# Nanobody design against protein tyrosine phosphatase ArsC

The target is an archaeal protein tyrosine phosphatase (ARSC2, arsC).

Target sequence: MVWFINPEHHRGGMRLLFVCVGNTCRSQMAEALAKHKGHEAQSAGTSPGSAVAPEAIEAIGEKGIGMGGQYPKSVDDIDTRGFDRIISMGCGVECPRLPMDDDWGIEDPHGGDVAFYRRTRDKIEGLLDLLE

Starting nanobody, numbered sequentially along the chain: QVQLQESGGGLVQPGGSLRLSCAASGSTSSILYMGWYRQVPGKERELVATISDEGDTYFADSARGRFTISRGNAKNTVYLQMNNLKPEDTAVYYCWSLSSENPYGATWGQGTQVTVSS

Structure prediction before any mutation:
């Protein structure tokens, strides 16, 4: 049992891939939040940036969740065959080469303040709760 | 590395108050965040409150306005002041810390029971 996060693993830990363009904001936060809820998770971008956004790290850290080991990476570096769900973060993301199972339609917080990232974090957490 | 020791839990009537304490020891200069989660049996843990090493605070909606979080004089102890307690606040409360030395995940305490019952 994961004694920090999942008091009851019967909620079905899934293998999740989160995709956006830069893999610096939304998909990185989704990866961290999903792991916290007991899932196996990765994230990737179609055009990855250089680093996870500091505002994302701050917003996630406020919930006691570390993002160590997370970094922007290309969808081309991910073996997508092992995931239960592949999820796009929003309508503005071009993910033509992946079989997307869902599109969460989350506004890109890039360039915004930490308050924007907090709202994004909370929306992602709510959507994760609906996955069952 | 960091070790956490909670105290202050107990039985209280609705409308009452409790103050939880969490003392950190070890590599405490590397702590970025400390805070509290709570867990009702059979449910997932939920965030209650967080305090940063710079004193900034964050509260879940269920705690906002009724709870406050603070650091002690030595900054190695965090307090959760819980006022106007309700039966739905009954849970095991876990202290946690997130450090730059171990950025992969939080360190957790053993938990302290809070019971709000008439």
């Amino acid at each position: 049992m994961v004694w920090f996060i999942n008091p009851e693993h019967h909620r079905g830990g899934m293998r999740l891939l989160f995709v956006c363009v830069g893999n610096t904001c939304r998909s990185q936060m989704a990866e961290a939040l999903a792991k916290h809820k007991g899932h196996e998770a990765q994230s990737a971008g179609t055009s990855p940036g250089s680093a996870v956004a500091p505002e994302a790290i701050e917003a996630i850290g406020e919930k006691g969740i570390g993002m160590g080991g997370q970094y922007p990476k290309s969808v081309d570096d991910i073996d997508t065959r092992g995931f239960d769900r592949i999820i796009s973060m929003g309508c503005g993301v071009e993910c033509p080469r992946l079989p997307m199972d869902d599109d969460w339609g989350i506004e890109d917080p890039h360039g915004g303040d930490v308050a924007f990232y907090r709202r994004t974090r909370d929306k992602i957490e709510g959507l994760l709760d609906l996955l069952e | 590395q960091v070790q956490l020791q909670e105290s202050g839990g107990g039985l209280v009537q609705p409308g009452g108050s409790l103050r939880l304490s969490c003392a950190a020891s070890g590599s405490t200069s590397s702590i970025l965040y400390m805070g509290w989660y709570r867990q009702v049996p059979g449910k997932e843990r939920e965030l209650v409150a967080t305090i940063s090493d710079e004193g900034d605070t964050y509260f879940a909606d269920s705690a906002r306005g009724r709870f406050t979080i603070s650091r002690g004089n030595a900054k190695n102890t965090v307090y959760l002041q819980m006022n106007n307690l309700k039966p739905e606040d009954t849970a095991v409360y876990y202290c946690w810390s997130l450090s730059s030395e171990n950025p992969y995940g939080a360190t957790w305490g053993q938990g302290t029971q809070v019971t709000v019952s008439s």

Every structure and outcome here reflects a computed view of the interface, not a laboratory measurement.

Step 1. With Y to F at position 33 (CDR1) and P to D at position 103 (CDR3), predicted binding comes out stronger than for the starting design. F33 keeps the tyrosine's packing on the target's helical G61 and E62 and adds E58. D103 still rests on target G68 but lacks the proline's backbone hydrogen bonds to M67 and G68. The pose shifts: binder Y58 settles against target E62 and R118, binder Y104 leaves G68, and binder D56 nears the like-charged target E58. Neither mutation can be credited alone, and the pair becomes the current lead.

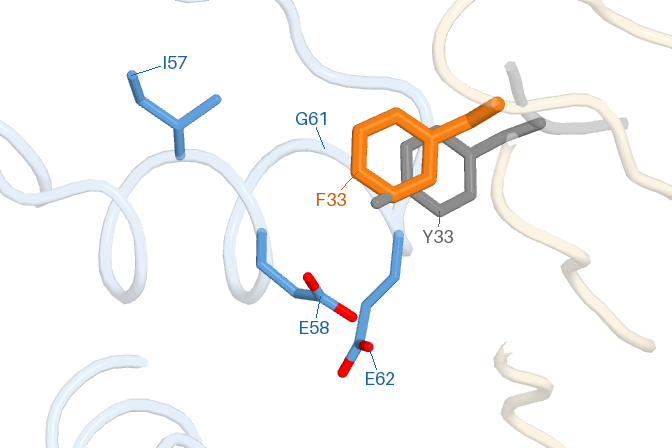
Y to F at position 33 beside target I57, E58, G61 and E62, with the old side chain gray, the new one orange and target residues blue. Throughout, dashed lines are the polar contacts of just the one model drawn; only those that persist from model to model count as bonds in the text.

Step 2. For the variant with F to M at position 33 and W to Y at position 96 (CDR3), we'd expect binding to be far weaker than the current lead's. In the lead, F33 lies along the target helix and W96 covers target E62, K63 and G64. The variant has no reliable pose. Both mutations reduce aromatic surface, which may matter on a patch where glycines leave the backbone exposed.

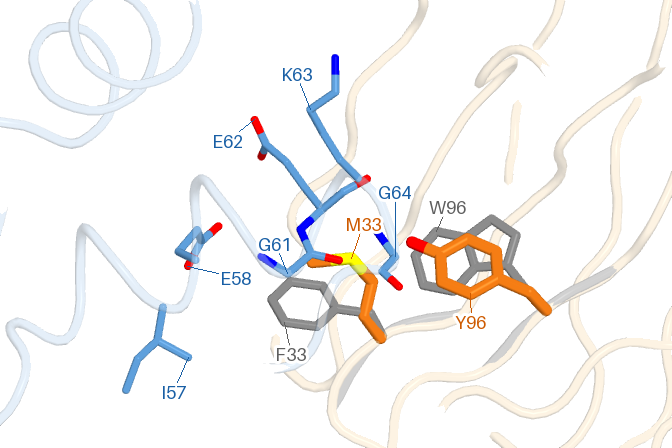
F to M at position 33 and W to Y at position 96, overlaid on the earlier pose, with target I57, E58 and G61 to G64.

Step 3. Changing T to N at position 50 (CDR2) gives a large predicted loss of affinity. T50 packs on target E62 and hydrogen bonds to its backbone, whereas the variant cannot be placed with confidence. Asparagine can also donate a hydrogen bond, so the threonine's short, branched shape probably matters along with its polarity.

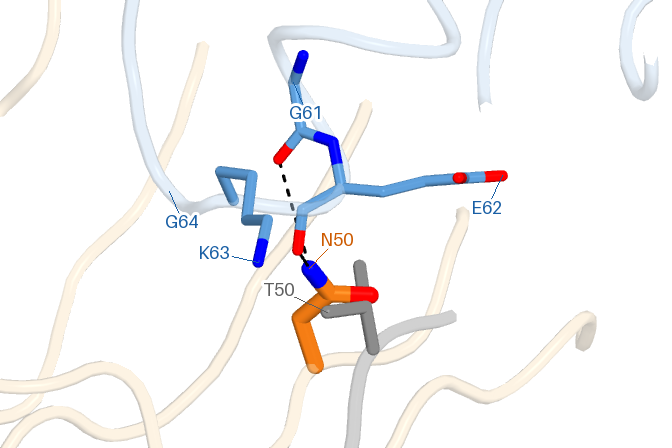
T to N at position 50, with target G61, E62, K63 and G64.

Step 4. F to Y at position 33, with D to E at position 56 (CDR2): modelled binding deteriorates sharply versus the current lead. No dependable pose emerges. The tyrosine returns a hydroxyl to the ring that packs on target E58, G61 and E62, while the glutamate keeps a negative charge near E58 and lengthens its reach. Either could be responsible.

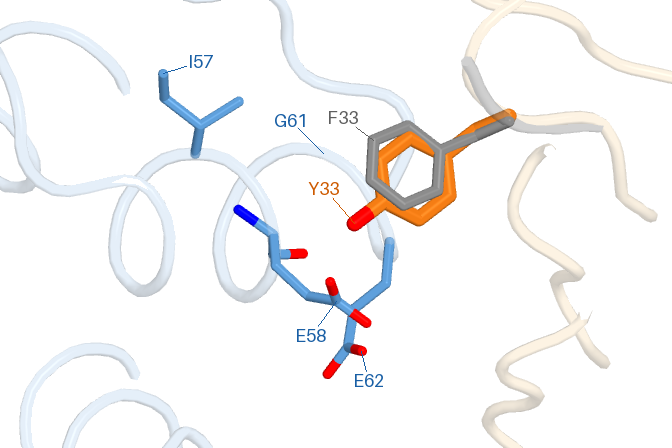
F to Y at position 33, overlaid on the earlier pose, with target I57, E58, G61 and E62.

Step 5. With F to L at position 33 and D to S at position 56, predicted binding comes out much weaker than for the current lead. Serine should relieve the repulsion between binder D56 and target E58, but leucine gives up the flat ring lying on the helix. The variant's placement is uncertain, and any benefit from removing the charge is hidden.

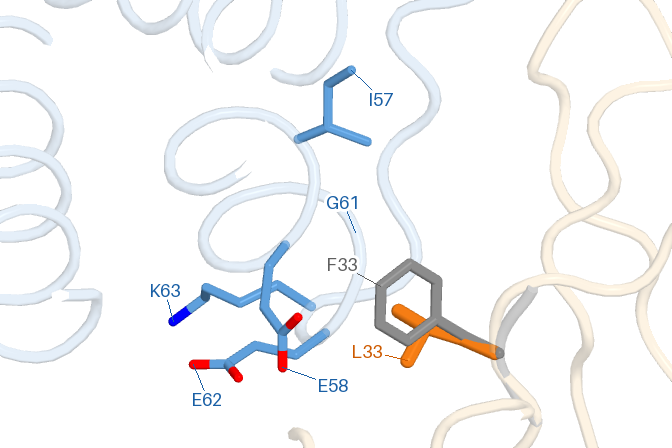
F to L at position 33, overlaid on the earlier pose, with target I57, E58, G61, E62 and K63.

Step 6. For F to Y at position 33 together with A to T at position 106 (CDR3), we'd expect binding far below the current lead's. A106 only grazes target G64, and the variant finds no convincing pose. Threonine might crowd that spot, but the shared tyrosine here and in step 4 also casts suspicion on the hydroxyl at 33.

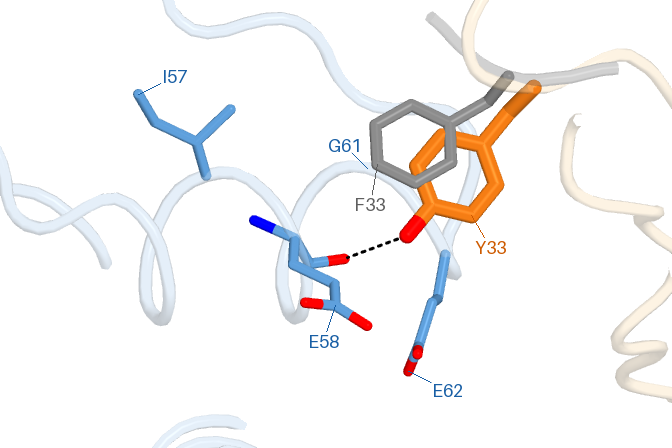
F to Y at position 33, with target I57, E58, G61 and E62.

Step 7. Changing G to A at position 105 (CDR3) gives a predicted gain in affinity. The glycine brushes target G66, and the alanine brushes G68 instead. The pose shifts, with framework residue Y37 moving its packing and backbone hydrogen bond from target K63 to G64, and binder Y58 moving from target E62 to K63. Since the methyl group makes so little contact, it may act by restricting the shape of CDR3. A105 joins the current lead.

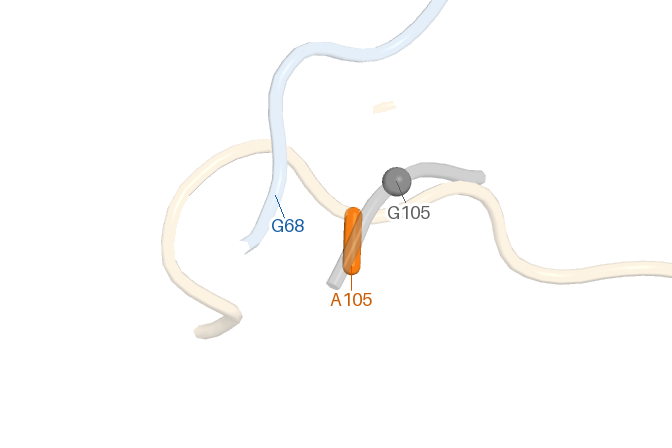
G to A at position 105, with the old binder overlaid on the new pose, near target G68.

Step 8. W to M at position 96, with Y to K at position 104 (CDR3): computed binding falls far behind the current lead. In the lead, W96 packs on target G64 and I65, while Y104 packs on target I57 and forms backbone hydrogen bonds with M67 and G68. The variant has no trustworthy pose. Lysine could in principle keep those backbone bonds, so swapping two rings for flexible chains is the likelier problem.

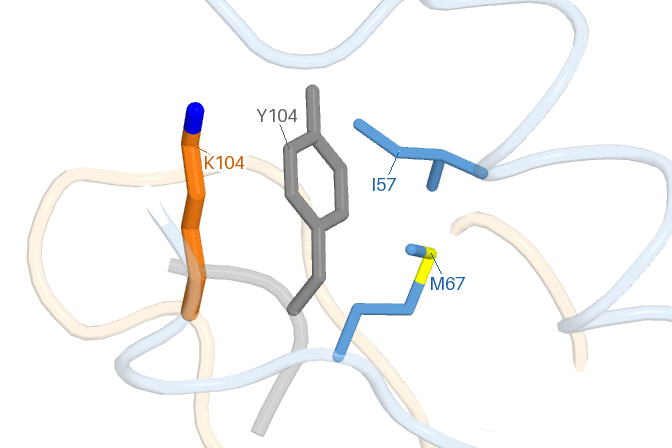
Y to K at position 104, overlaid on the earlier pose, with target I57 and M67.

Step 9. With F to V at position 33, predicted binding comes out far weaker than for the current lead. The complex is no longer confidently modelled, and this time position 33 alone is responsible. Valine is hydrophobic but probably too short to span target E58, G61 and E62 as the phenyl ring does.

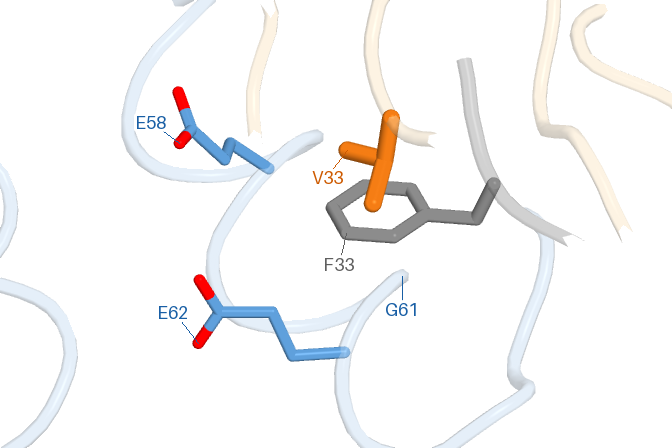
F to V at position 33, with target E58, G61 and E62.

Step 10. For the variant with L to V at position 98 (CDR3) and D to I at position 103, we'd expect much weaker binding than the current lead's. L98 packs on target G61 and G66, and D103 sits lightly against target M67, G68 and G69. No clear pose results. Valine shortens the reach to the glycines, and isoleucine puts a nonpolar group beside exposed backbone, so both may contribute.

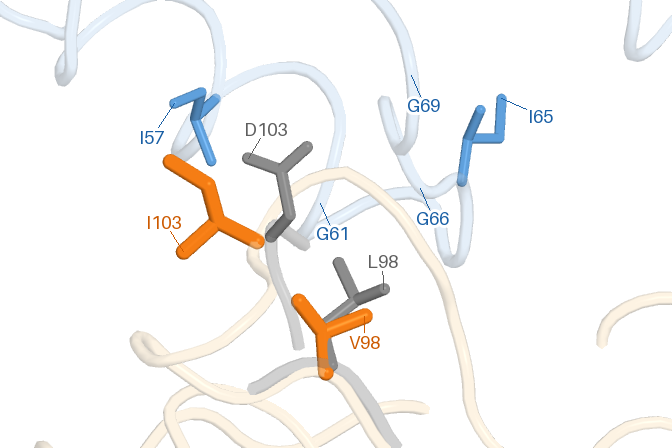
L to V at position 98 and D to I at position 103, overlaid on the earlier pose, with target I57, G61, I65, G66 and G69.

Step 11. Combining T to N at position 50 with W to L at position 96 gives a large predicted loss of affinity. The variant's position on the target is unresolved. N50 is already costly alone in step 3, so this says little about whether leucine could replace the tryptophan over target G64 and I65.

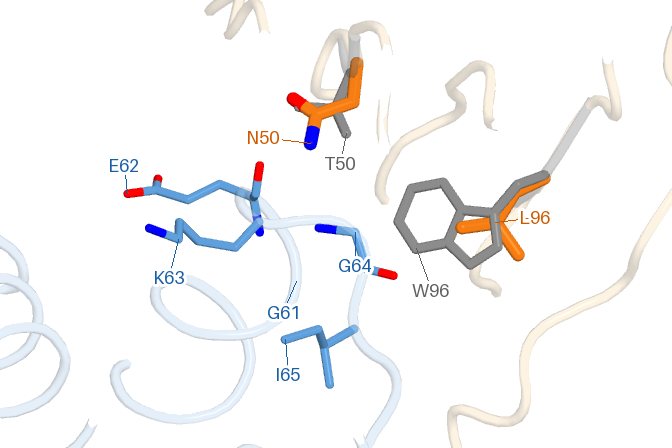
T to N at position 50 and W to L at position 96, overlaid on the earlier pose, with target G61 to I65.

Step 12. S to F at position 29 (CDR1), with S to E at position 100 (CDR3): modelled binding improves over the current lead. Neither position touches the target consistently, before or after, so the contacts do not explain the gain. An indirect effect on the binder's loops is possible. Both mutations are carried forward.

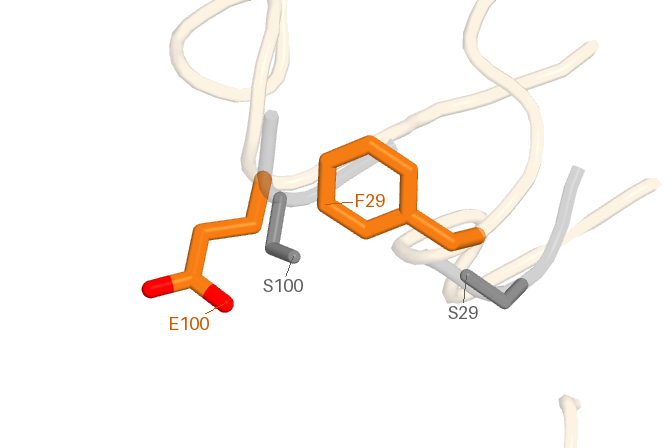
S to F at position 29 and S to E at position 100, with no target residue close enough to draw.

Step 13. With T to N at position 50 and D to N at position 103, predicted binding comes out far weaker than for the current lead. N50 hydrogen bonds to the backbone of target G61 and E62 but loses the threonine's packing on E62. D103, which now hydrogen bonds to the backbone of target G69, gives way to an asparagine that merely skims the loop. Elsewhere, binder Y58 trades target K63 for packing and a hydrogen bond on E62, W96 gains target I65, and D56 leaves target E58. These apparent gains evidently do not compensate.

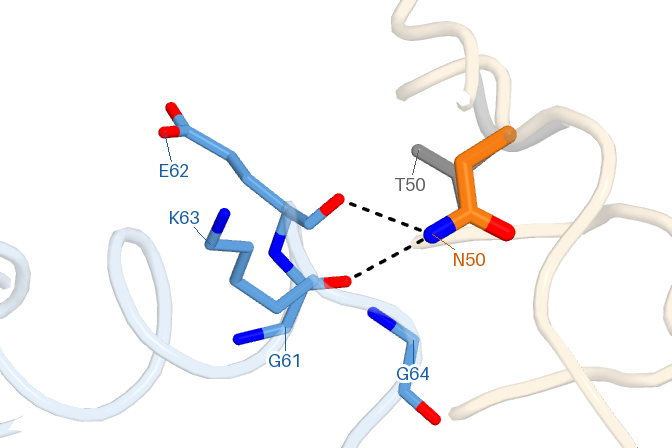
T to N at position 50, with target G61, E62, K63 and G64.

Step 14. For L to M at position 32 (CDR1) together with F to Y at position 33, we'd expect binding to be far poorer than the current lead's. L32 has only a glancing contact with target I57, and the variant yields no reliable pose. Every return to Y33 has fared badly, which suggests that this arrangement prefers a ring without a hydroxyl, although the reversal is never tested alone.

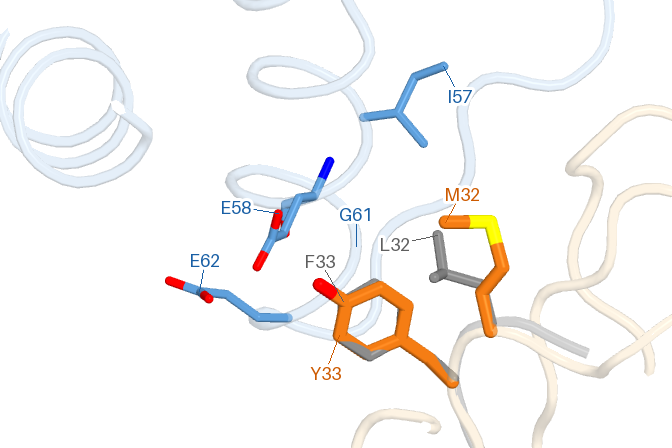
L to M at position 32 and F to Y at position 33, overlaid on the earlier pose, with target I57, E58, G61 and E62.

Step 15. Changing Y to D at position 58 (CDR2) and L to F at position 98 gives a steep predicted drop in affinity. Binder Y58 packs on target K63 in the lead. Aspartate might pair with that lysine, but it removes the ring and adds negative charge near an acidic helix. Phenylalanine may also be too bulky against target G61 and G66. Without a credible pose, these remain guesses.

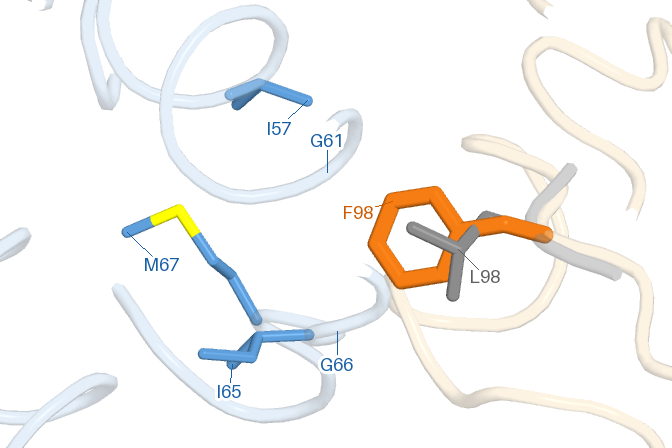
L to F at position 98, overlaid on the earlier pose, with target I57, G61, I65, G66 and M67.

Step 16. T to L at position 50, with Y to W at position 104: computed binding deteriorates greatly versus the current lead. Leucine has no hydroxyl to bond with the backbone of target E62, and the larger tryptophan may fit poorly between target I57 and the M67–G68 backbone. The variant does not dock with any certainty, and the two effects cannot be separated.

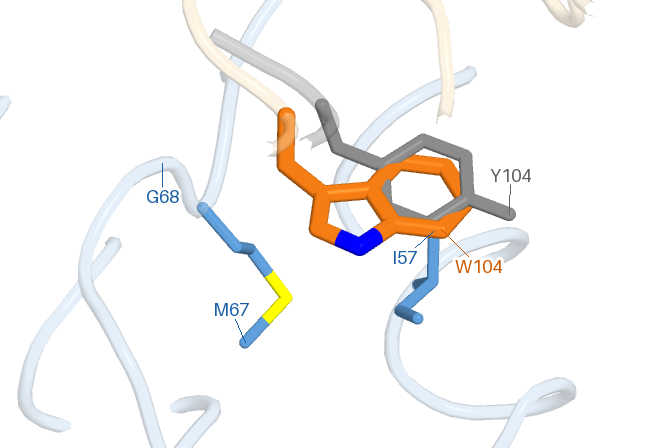
Y to W at position 104, overlaid on the earlier pose, with target I57, M67 and G68.

Step 17. With L to V at position 98, predicted binding comes out weaker than for the current lead. Where leucine packs on target G61 and G66, valine only just reaches I65 and G66, and binder T50 loses its packing on target E62. Binder Y37 gains target H36, and W96 gains packing on I65 and a hydrogen bond to the G64 backbone, but leucine's extra reach appears to be worth more. The loss is milder than in step 10, hinting that I103 adds to the damage there, although the lead has since changed.

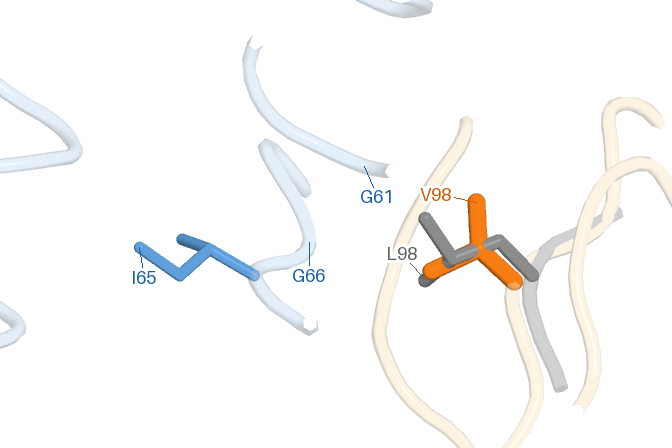
L to V at position 98, with target G61, I65 and G66.

The best design overall comes from step 12 and carries F29, F33, E100, D103 and A105. It is predicted to bind far better than the starting nanobody, with moderate confidence in the modelled interface.

Final sequence: QVQLQESGGGLVQPGGSLRLSCAASGSTFSILFMGWYRQVPGKERELVATISDEGDTYFADSARGRFTISRGNAKNTVYLQMNNLKPEDTAVYYCWSLSEENDYAATWGQGTQVTVSS

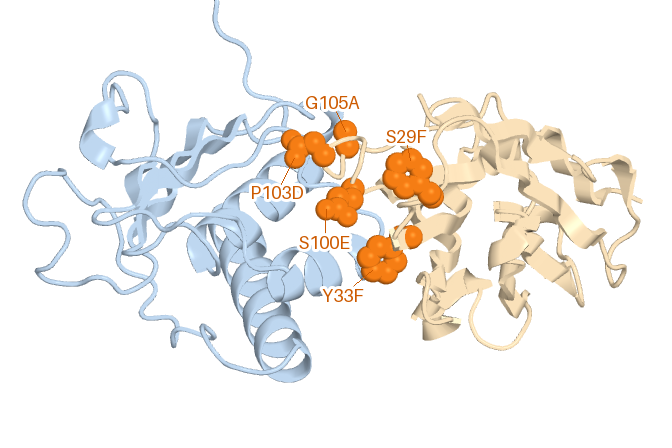
The whole final complex, with the target pale blue, the binder pale orange and side chains that differ from the start as orange spheres.

The predictions favor a binder that covers the target's helix from I57 to K63 and the glycine-rich loop from G64 to G69, largely by packing and by hydrogen bonds to backbone. The best-supported choices are phenylalanine at binder position 33 over target E58, G61 and E62, threonine at 50 to pack on E62 and bond to its backbone, and leucine at 98 to reach G61 and G66. Alanine is preferred to glycine at 105, and F29 with E100 helps as a pair for reasons the contacts do not show.

Other positions are tested only in combination or not at all. The favored design has the binder's aromatic Y37 and W96 on target G64, L47 and Y58 on K63, and Y104 on I57 with its backbone bonded to M67 and G68. Binder D103 bonds to the G69 backbone, and framework E44 forms a salt bridge with target R11. Binder D56 remains near the like-charged target E58, with no evidence that replacing it helps.

The predictions argue against valine at 33 or 98 and asparagine at 50. Less directly, they discourage other replacements of F33 and changes to the rings at 58, 96 and 104. They also caution against chasing new hydrogen bonds at the expense of close packing on the helix and its glycine-rich loop.